Q: What is the target, and where does the binder sit on it?

A: It is a DUF4304 domain-containing protein from Streptococcus. The site is mostly loops and helices, with hydrophobic and aromatic side chains alongside acidic loop residues and several lysines.

Q: Here is the target sequence: MNKTEFKKIVGEILKSQVFAYENKYYTFENTDLKVFVGFQKSNFENSFYINYGFLIKGIYDGKLPPYKQGLEDFGGRFIYQDLDSYNLEKITSESLVASINSNIKMLIQPAFDDGLANYFELYPHFKFLCKKRVKEYLGF

And here is the starting design, a 69-residue minibinder: GREKPNFQIRVYLDPGDNKAILDIFLYEDGTFTYVIANVPVESLTDDQKEIIEEAFKSYSEFLTRWLAQ

A model of the two together, with the target as the first chain:
Amino acid sequence: MNKTEFKKIVGEILKSQVFAYENKYYTFENTDLKVFVGFQKSNFENSFYINYGFLIKGIYDGKLPPYKQGLEDFGGRFIYQDLDSYNLEKITSESLVASINSNIKMLIQPAFDDGLANYFELYPHFKFLCKKRVKEYLGF
Amino acid sequence: GREKPNFQIRVYLDPGDNKAILDIFLYEDGTFTYVIANVPVESLTDDQKEIIEEAFKSYSEFLTRWLAQ
Repeated sequence: MNKTEFKKIVGEILKSQVFAYENKYYTFENTDLKVFVGFQKSNFENSFYINYGFLIKGIYDGKLPPYKQGLEDFGGRFIYQDLDSYNLEKITSESLVASINSNIKMLIQPAFDDGLANYFELYPHFKFLCKKRVKEYLGF
Repeated sequence: GREKPNFQIRVYLDPGDNKAILDIFLYEDGTFTYVIANVPVESLTDDQKEIIEEAFKSYSEFLTRWLAQ
């Protein structure tokens, strides 16, 4: 699979899930949260990472800063089988679609549907992986 | 040689406004390494080491559940 085909497939799935596209990121938001999903080219092989990062609106007094990778309050990478990367020489269209849908359903949707308290109980590793100001805001 | 990790985990260790970022690299054989920018591992406090251990444990439990699906 080439880069253009990879980004097209992923982008079409995200758009079908009502993500907007702004400033190199696919985004979705409600009153409390905004998620940013973006691509990162690997420096090691013909692979991409798909990074997701959340900003918690309550931390920023209702005005979110400009986003770029690394500025998220918490987040991670989409998981492809047993890896955190998508090797363009090894993936298929079918395995890619299945992976993207699974990551959206398991890692993105519950933060919006269930709220952050339930999300951090479902994924307690974020209590340790988030930024200090997030821990202070949420009371960890 | 240098191998590509299966997973890279970032932990925020700095209690102040300054961010200390720890990157943990998990490898196929179950081993891991970690890096703090310009700060060696031996400078970690006992509290920071505990945070790293809990982060690793919690992430390993998450991966186990994810891969069992």

How do they meet?

A: The structures and binding changes discussed here are all computed, not measured. The binder's first strand runs from target D82, L83 and D84 to target L129 and K131. Its helix covers target I79, L107, H125 and F128, and its N-terminal loop reaches target E45. Each candidate edits the template, meaning the best design so far.

Q: Does N to F at position 6 raise, lower or preserve binding?

A: It is predicted to lower it sharply. In the binder's first strand, N6 rests against target L83 and shares a backbone hydrogen bond with target D84. The candidate has no reliable bound arrangement, so it is only an inference that a bulky ring disturbs this pairing.

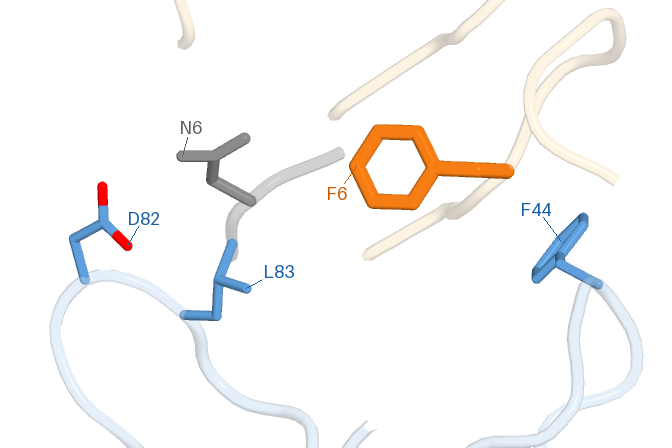
N to F at position 6, overlaid on the earlier pose, with the old side chain gray, the new one orange and target F44, D82 and L83 blue. The close-ups each come from a single predicted structure, whose polar contacts are dashed; the text counts only contacts that most of the models share.

Q: Would S to E at position 58 make the binder better?

A: Probably not; it looks far worse in the prediction. Binder S58 lies on the helix against target H125 and F128, and with glutamate the binder cannot be placed with confidence. A negative charge may be costly to bury against those rings.

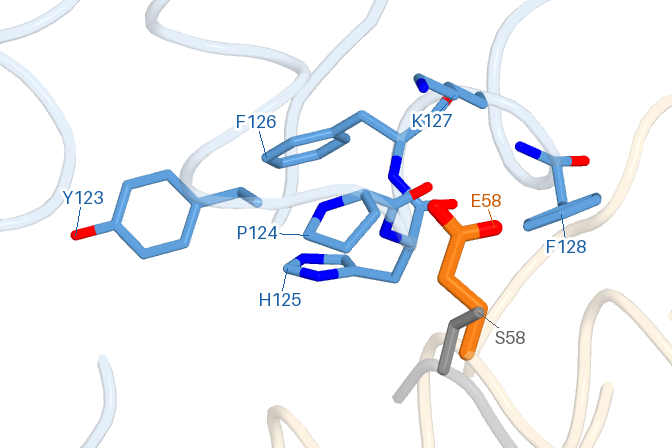
S to E at position 58, overlaid on the earlier pose near target P124, H125 and F128.

Q: Relative to the template, would W to H at position 66 raise or lower binding?

A: Lower it, most likely, and by a large predicted margin. Binder W66 extends from the helix across target I79, N103, M106 and L107. Histidine yields no trustworthy pose, perhaps because it is too small and polar for this largely hydrophobic patch.

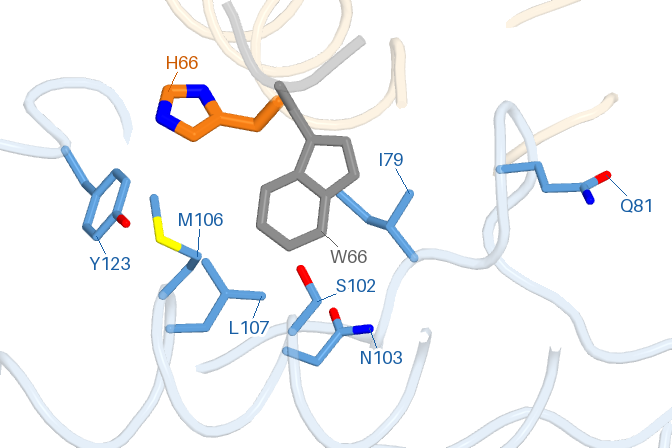
W to H at position 66, overlaid on the earlier pose near target I79, N103, M106 and L107.

Q: Would F to M at position 7, with D to L at position 14, leave it binding any differently?

A: Yes, far more weakly, as modelled. Binder F7, on the first strand, nestles among target I79, D82, L83 and D84, while binder D14, in a loop, only grazes target K132. The candidate's placement is uncertain. Losing the ring seems the likelier cause, but neither edit is tested alone.

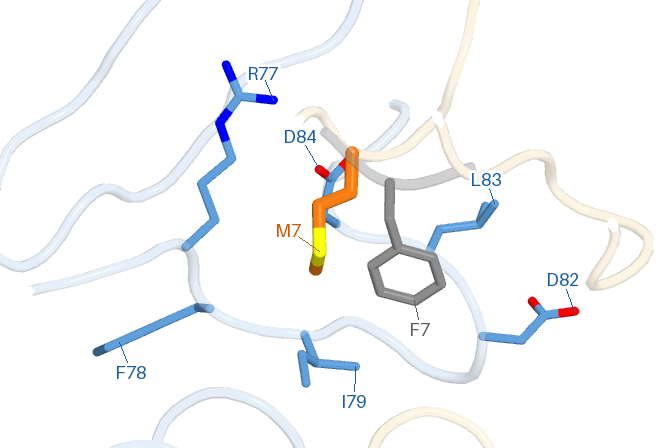
F to M at position 7, overlaid on the earlier pose near target I79, D82, L83 and D84.

Q: Is L to K at position 26 a gain or a loss for binding?

A: Seemingly a gain, and a large one in the prediction, so this becomes the template. Neither residue at this position on the binder's second strand touches the target consistently. Elsewhere, binder Y12 loses its packing with target L129 and C130, and binder P15 loses its hydrogen bond to target K132. The contacts do not explain the gain.

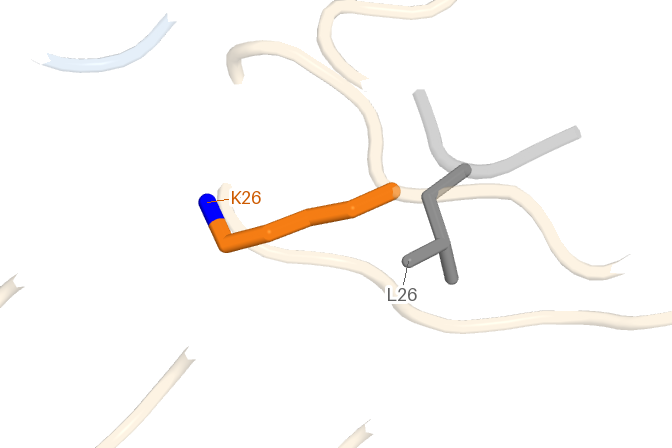
L to K at position 26, with no target residue near enough to draw.

Q: Does Y to R at position 59 raise, lower or preserve binding?

A: It lowers predicted binding greatly. In the starting design, Y59 on the binder's helix leans on target H125 and L129; with arginine, no dependable pose emerges. A flexible, charged chain is plausibly a poor substitute for a ring there.

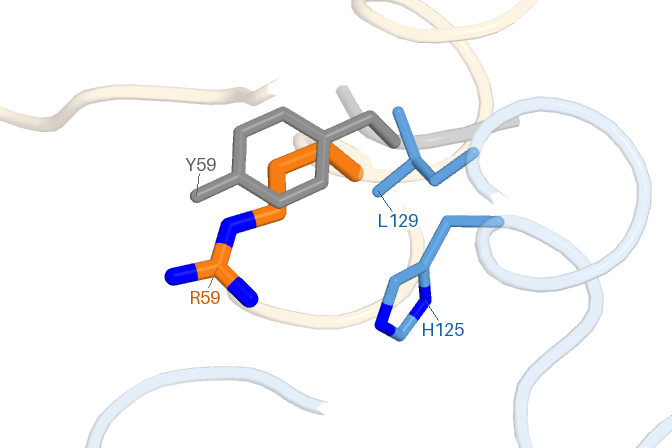
Y to R at position 59, with target H125 and L129.

Q: Would K to Y at position 19, with I to V at position 51, make the binder better?

A: Probably, yes. The predicted improvement is large, and both edits join K26 in the template. Binder position 19, on the second strand, makes no lasting target contact before or after. On the helix, V51 just brushes target F128, where I51 had no consistent contact. Binder Y12 also regains target L129 and C130 and adds a backbone hydrogen bond with target F128. The benefit may be indirect, through better seating of the first strand, and neither edit can be credited alone.

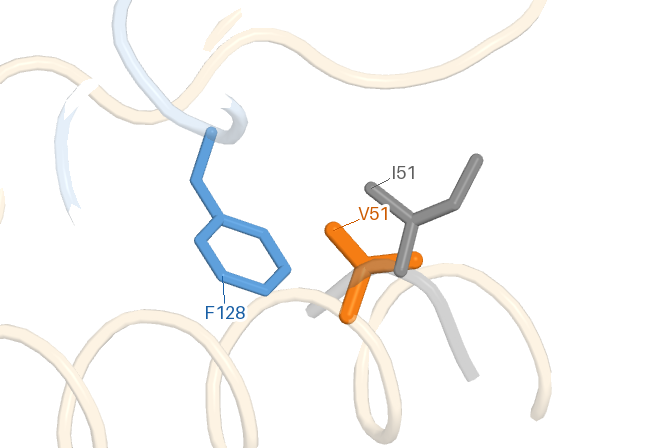
I to V at position 51, with target F128.

Q: Would R to L at position 2 be expected to raise or lower binding?

A: Neither; predicted binding is about unchanged, and the template stays. In the binder's N-terminal loop, R2 lies against target F44. Leucine gives up that contact, which suggests it contributes little.

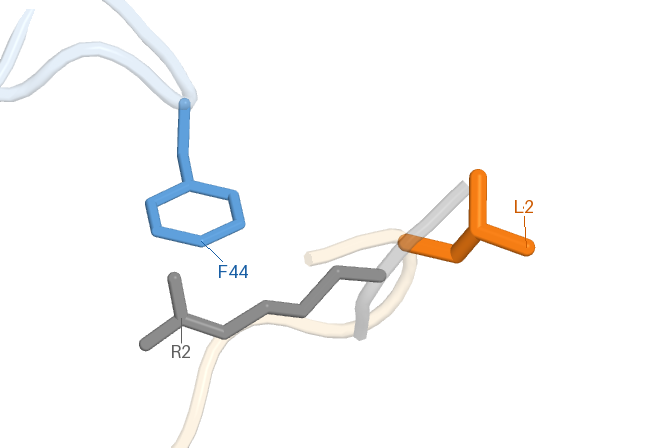
R to L at position 2, with target F44.

Q: Would K to Q at position 4 make it bind any differently?

A: No, essentially no differently in the prediction. Binder K4, in the same loop, touches target F44 and E45, forms a salt bridge with E45 and hydrogen bonds to target S85. Glutamine keeps only the F44 contact, so those polar links appear dispensable, as exposed ones often are.

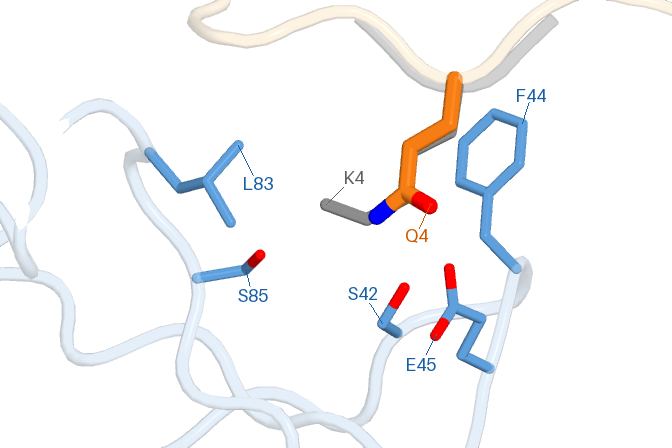
K to Q at position 4, with target F44, E45 and S85.

Q: Is K to H at position 26 a gain or a loss?

A: Seemingly neither; a predicted wash. In the current template, binder K26 does reach target D82 and forms a salt bridge. Histidine keeps the contact with a hydrogen bond instead, and binder N6 gains a hydrogen bond to D82 too. These polar links may make up for the lost charge pair.

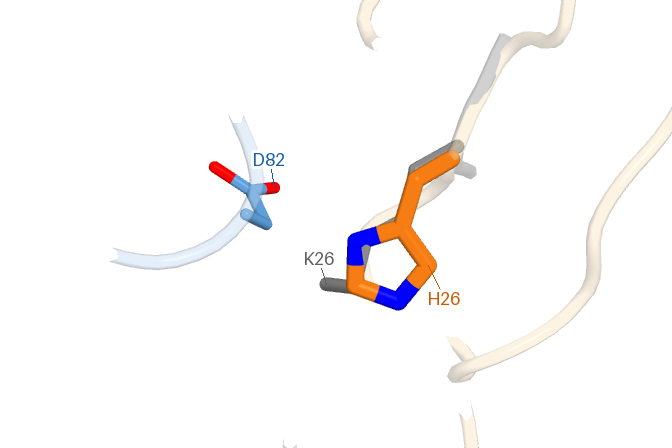
K to H at position 26, with target D82.

Q: Does R to M at position 2, with S to F at position 58, raise, lower or preserve binding?

A: It is predicted to preserve it. Binder positions 2 and 5 both let go of target F44. On the helix, F58 gives up serine's hydrogen bond to the backbone of target H125, but still packs against H125 and F128 and adds target P124. Since a large ring fits, glutamate's earlier trouble was more plausibly charge than size, though the templates differ.

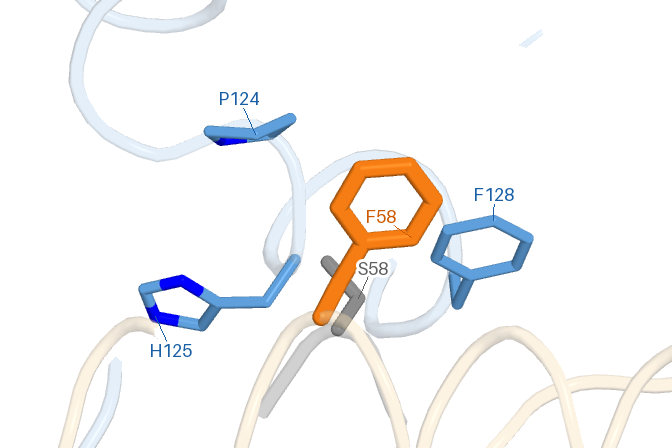
S to F at position 58, with target P124, H125 and F128.

Q: Would K to F at position 4 make the binder better?

A: Probably not; the prediction looks worse. Phenylalanine still touches target F44 and E45 but loses the salt bridge and the bond to target S85. Binder R2 picks up a salt bridge with E45, and binder P5 leaves F44. Glutamine lost the same polar links harmlessly, so the bulky ring may be shifting the loop unfavorably.

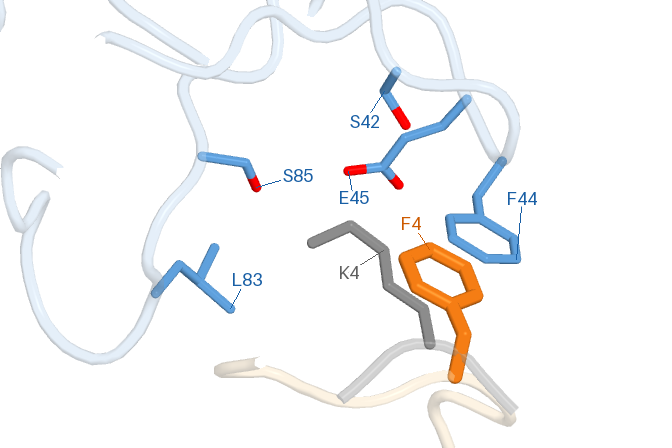
K to F at position 4, with target F44, E45 and S85.

Q: Relative to the template, would N to D at position 6 raise or lower binding?

A: Neither; it is expected to stay about level. Aspartate retains the packing with target L83 and the backbone pairing with target D84. The hydrogen bond to target D82's backbone goes, as does binder K26's salt bridge. Set beside phenylalanine, this suggests that a small polar residue suits the position, even an acidic one.

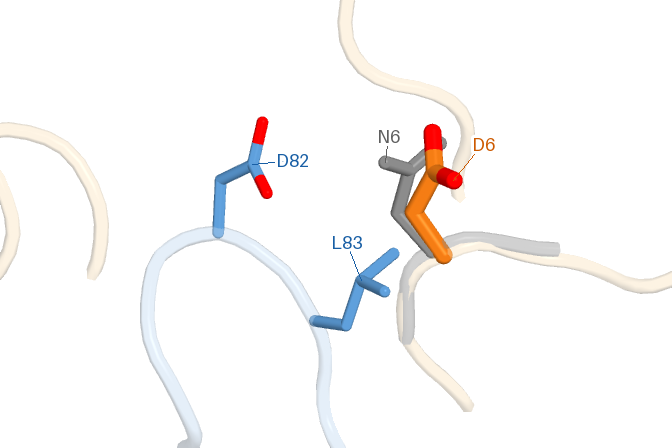
N to D at position 6, with target D82 and L83.

Q: Would V to T at position 51 leave it binding any differently?

A: No, essentially no differently, as modelled. Both residues only skim target F128 from the binder's helix. Threonine has nearly valine's shape, and its hydroxyl seems acceptable at this fringe of the interface.

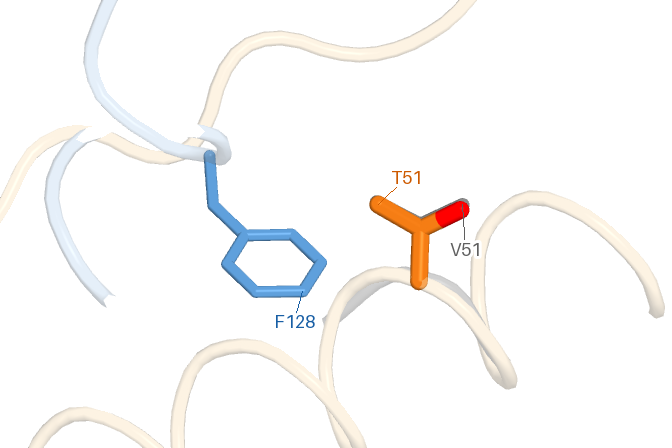
V to T at position 51, with target F128.

Q: Is Y to M at position 12, with D to Q at position 14, a gain or a loss?

A: Seemingly a wash, by the prediction. On the binder's first strand, M12 keeps the backbone bond with target F128 and the packing with target L129 and K131, but loses target C130 and K135. Binder position 14 still only grazes target K132, while binder D17 loses its contacts with K131 and K132. The backbone pairing may matter more here than the ring.

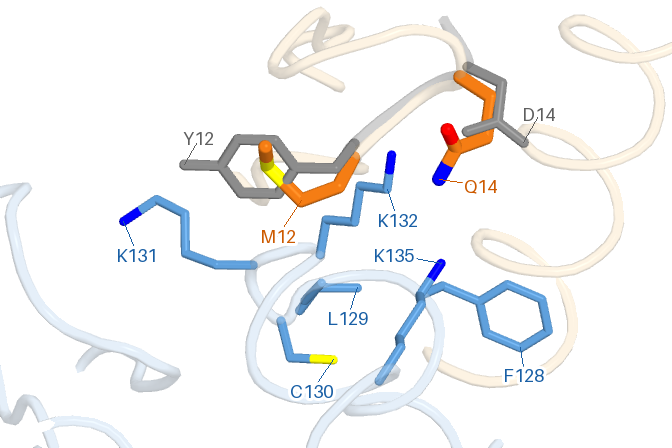
Y to M at position 12 and D to Q at position 14, with target F128, L129, C130, K131, K132 and K135.

Q: Does K to G at position 4, with K to R at position 26, raise, lower or preserve binding?

A: It preserves predicted binding. Glycine holds none of lysine's contacts with target F44, E45 and S85, and binder P5 leaves F44. Arginine maintains the salt bridge with target D82. Unless the edits offset each other, the loop's contacts look optional, and losing P5's contact cannot alone explain the result for phenylalanine at position 4.

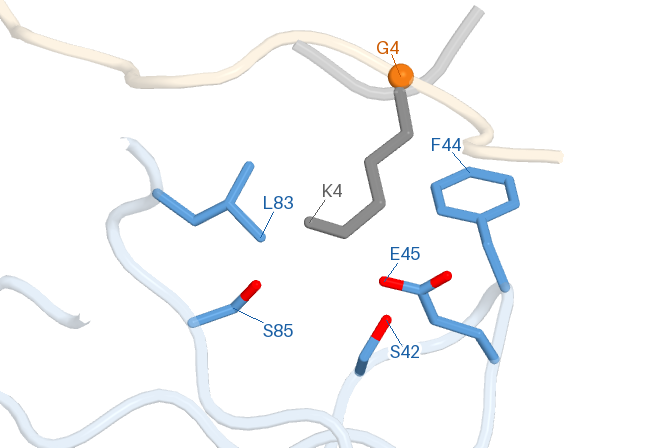
K to G at position 4, with target F44, E45 and S85.

Q: Would Y to W at position 12, with L to I at position 63, make the binder better?

A: Probably not; it looks unchanged in the prediction. Tryptophan keeps tyrosine's contacts with target F128 through K131, but not the bond to target K135. On the helix, I63 settles against target I79, which leucine scarcely reached, while binder F7 loses I79. Binder R10 gains a hydrogen bond to target G70's backbone and a salt bridge with target E72, and binder D17 loses its bond to target K132. The gains and losses may cancel.

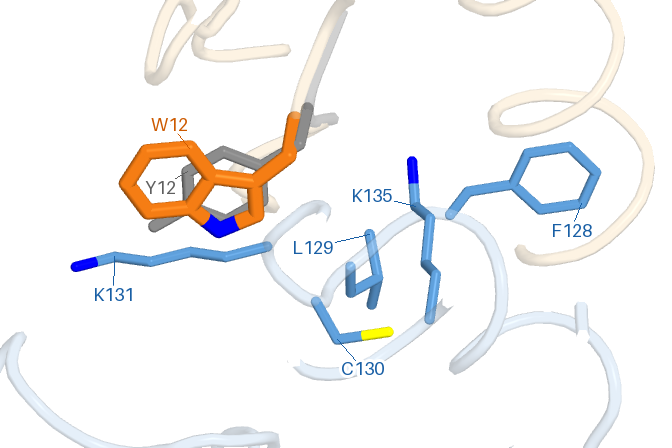
Y to W at position 12, with target F128, L129, C130, K131 and K135.

Q: Would K to R at position 4 be expected to raise or lower binding?

A: Neither; computed binding is about the same. Arginine keeps the loop's positive charge and its salt bridge with target E45, while the contacts with target F44 and S85 go at no apparent cost.

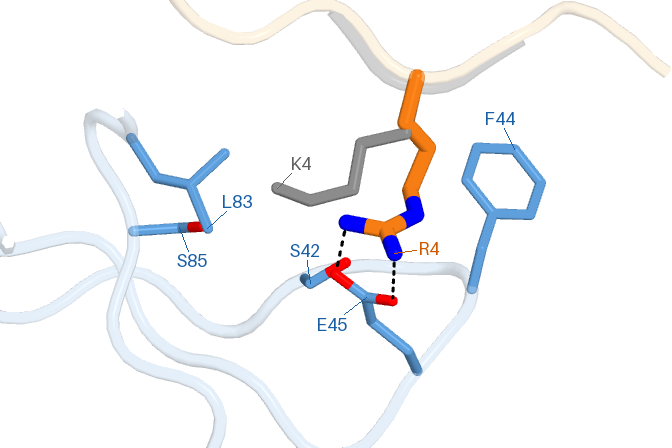
K to R at position 4, with target F44, E45 and S85.

Q: Would R to L at position 10 make it bind any differently?

A: No, the prediction is essentially the same. Either side chain on the binder's first strand makes only glancing contact with target F128 and L129, so the charge seems unnecessary in this template.

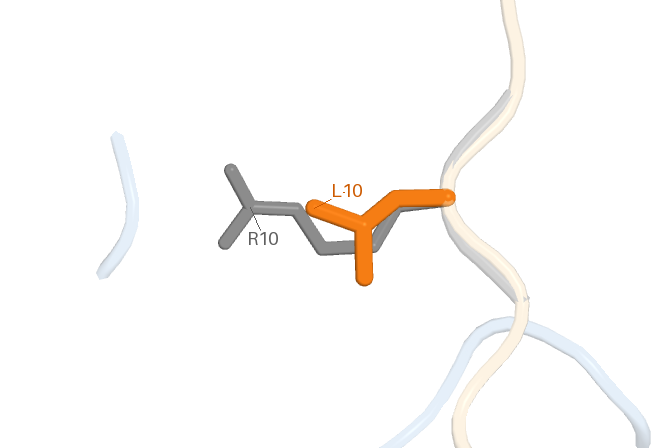
R to L at position 10, with no target residue near enough to draw.

Q: Which design comes out best overall?

A: The one carrying L to K at position 26, K to Y at position 19 and I to V at position 51. It is predicted to bind far better than the start, with a confidently modelled interface.

Its sequence is: GREKPNFQIRVYLDPGDNYAILDIFKYEDGTFTYVIANVPVESLTDDQKEVIEEAFKSYSEFLTRWLAQ

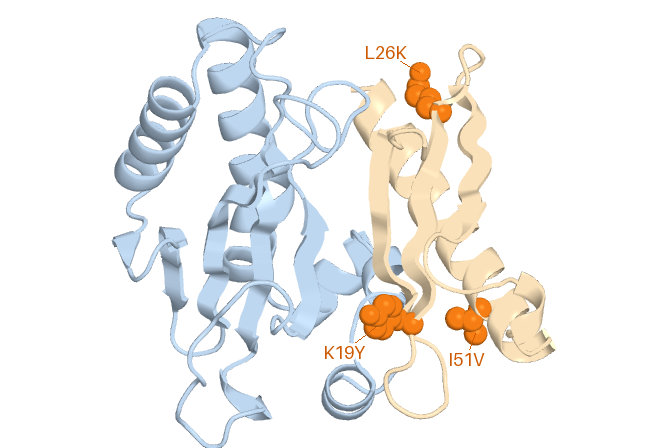
The whole final complex, with the target pale blue, the binder pale orange and the side chains that differ from the start as orange spheres.

Q: What does this target want from a binder?

A: The predictions favor an aromatic helix face: binder W66 over target I79, M106 and L107, and binder Y59 against target H125. Binder F62 sits between them, though no edit tests it. They also favor a first strand held by backbone bonds to target D84 and F128, with a small polar residue at position 6, probably phenylalanine at 7, and a sizeable hydrophobic or aromatic residue at 12.

At binder position 26, near target D82, lysine is favored over leucine, and histidine or arginine appears to serve too. Binder Y19 and V51 are favored as a pair despite little direct contact, with threonine also acceptable at 51. Positions 2 and 10 look tolerant, as does position 4 apart from phenylalanine.

The predictions argue against a bulky ring at binder position 4 or 6, glutamate at 58, arginine at 59 and histidine at 66.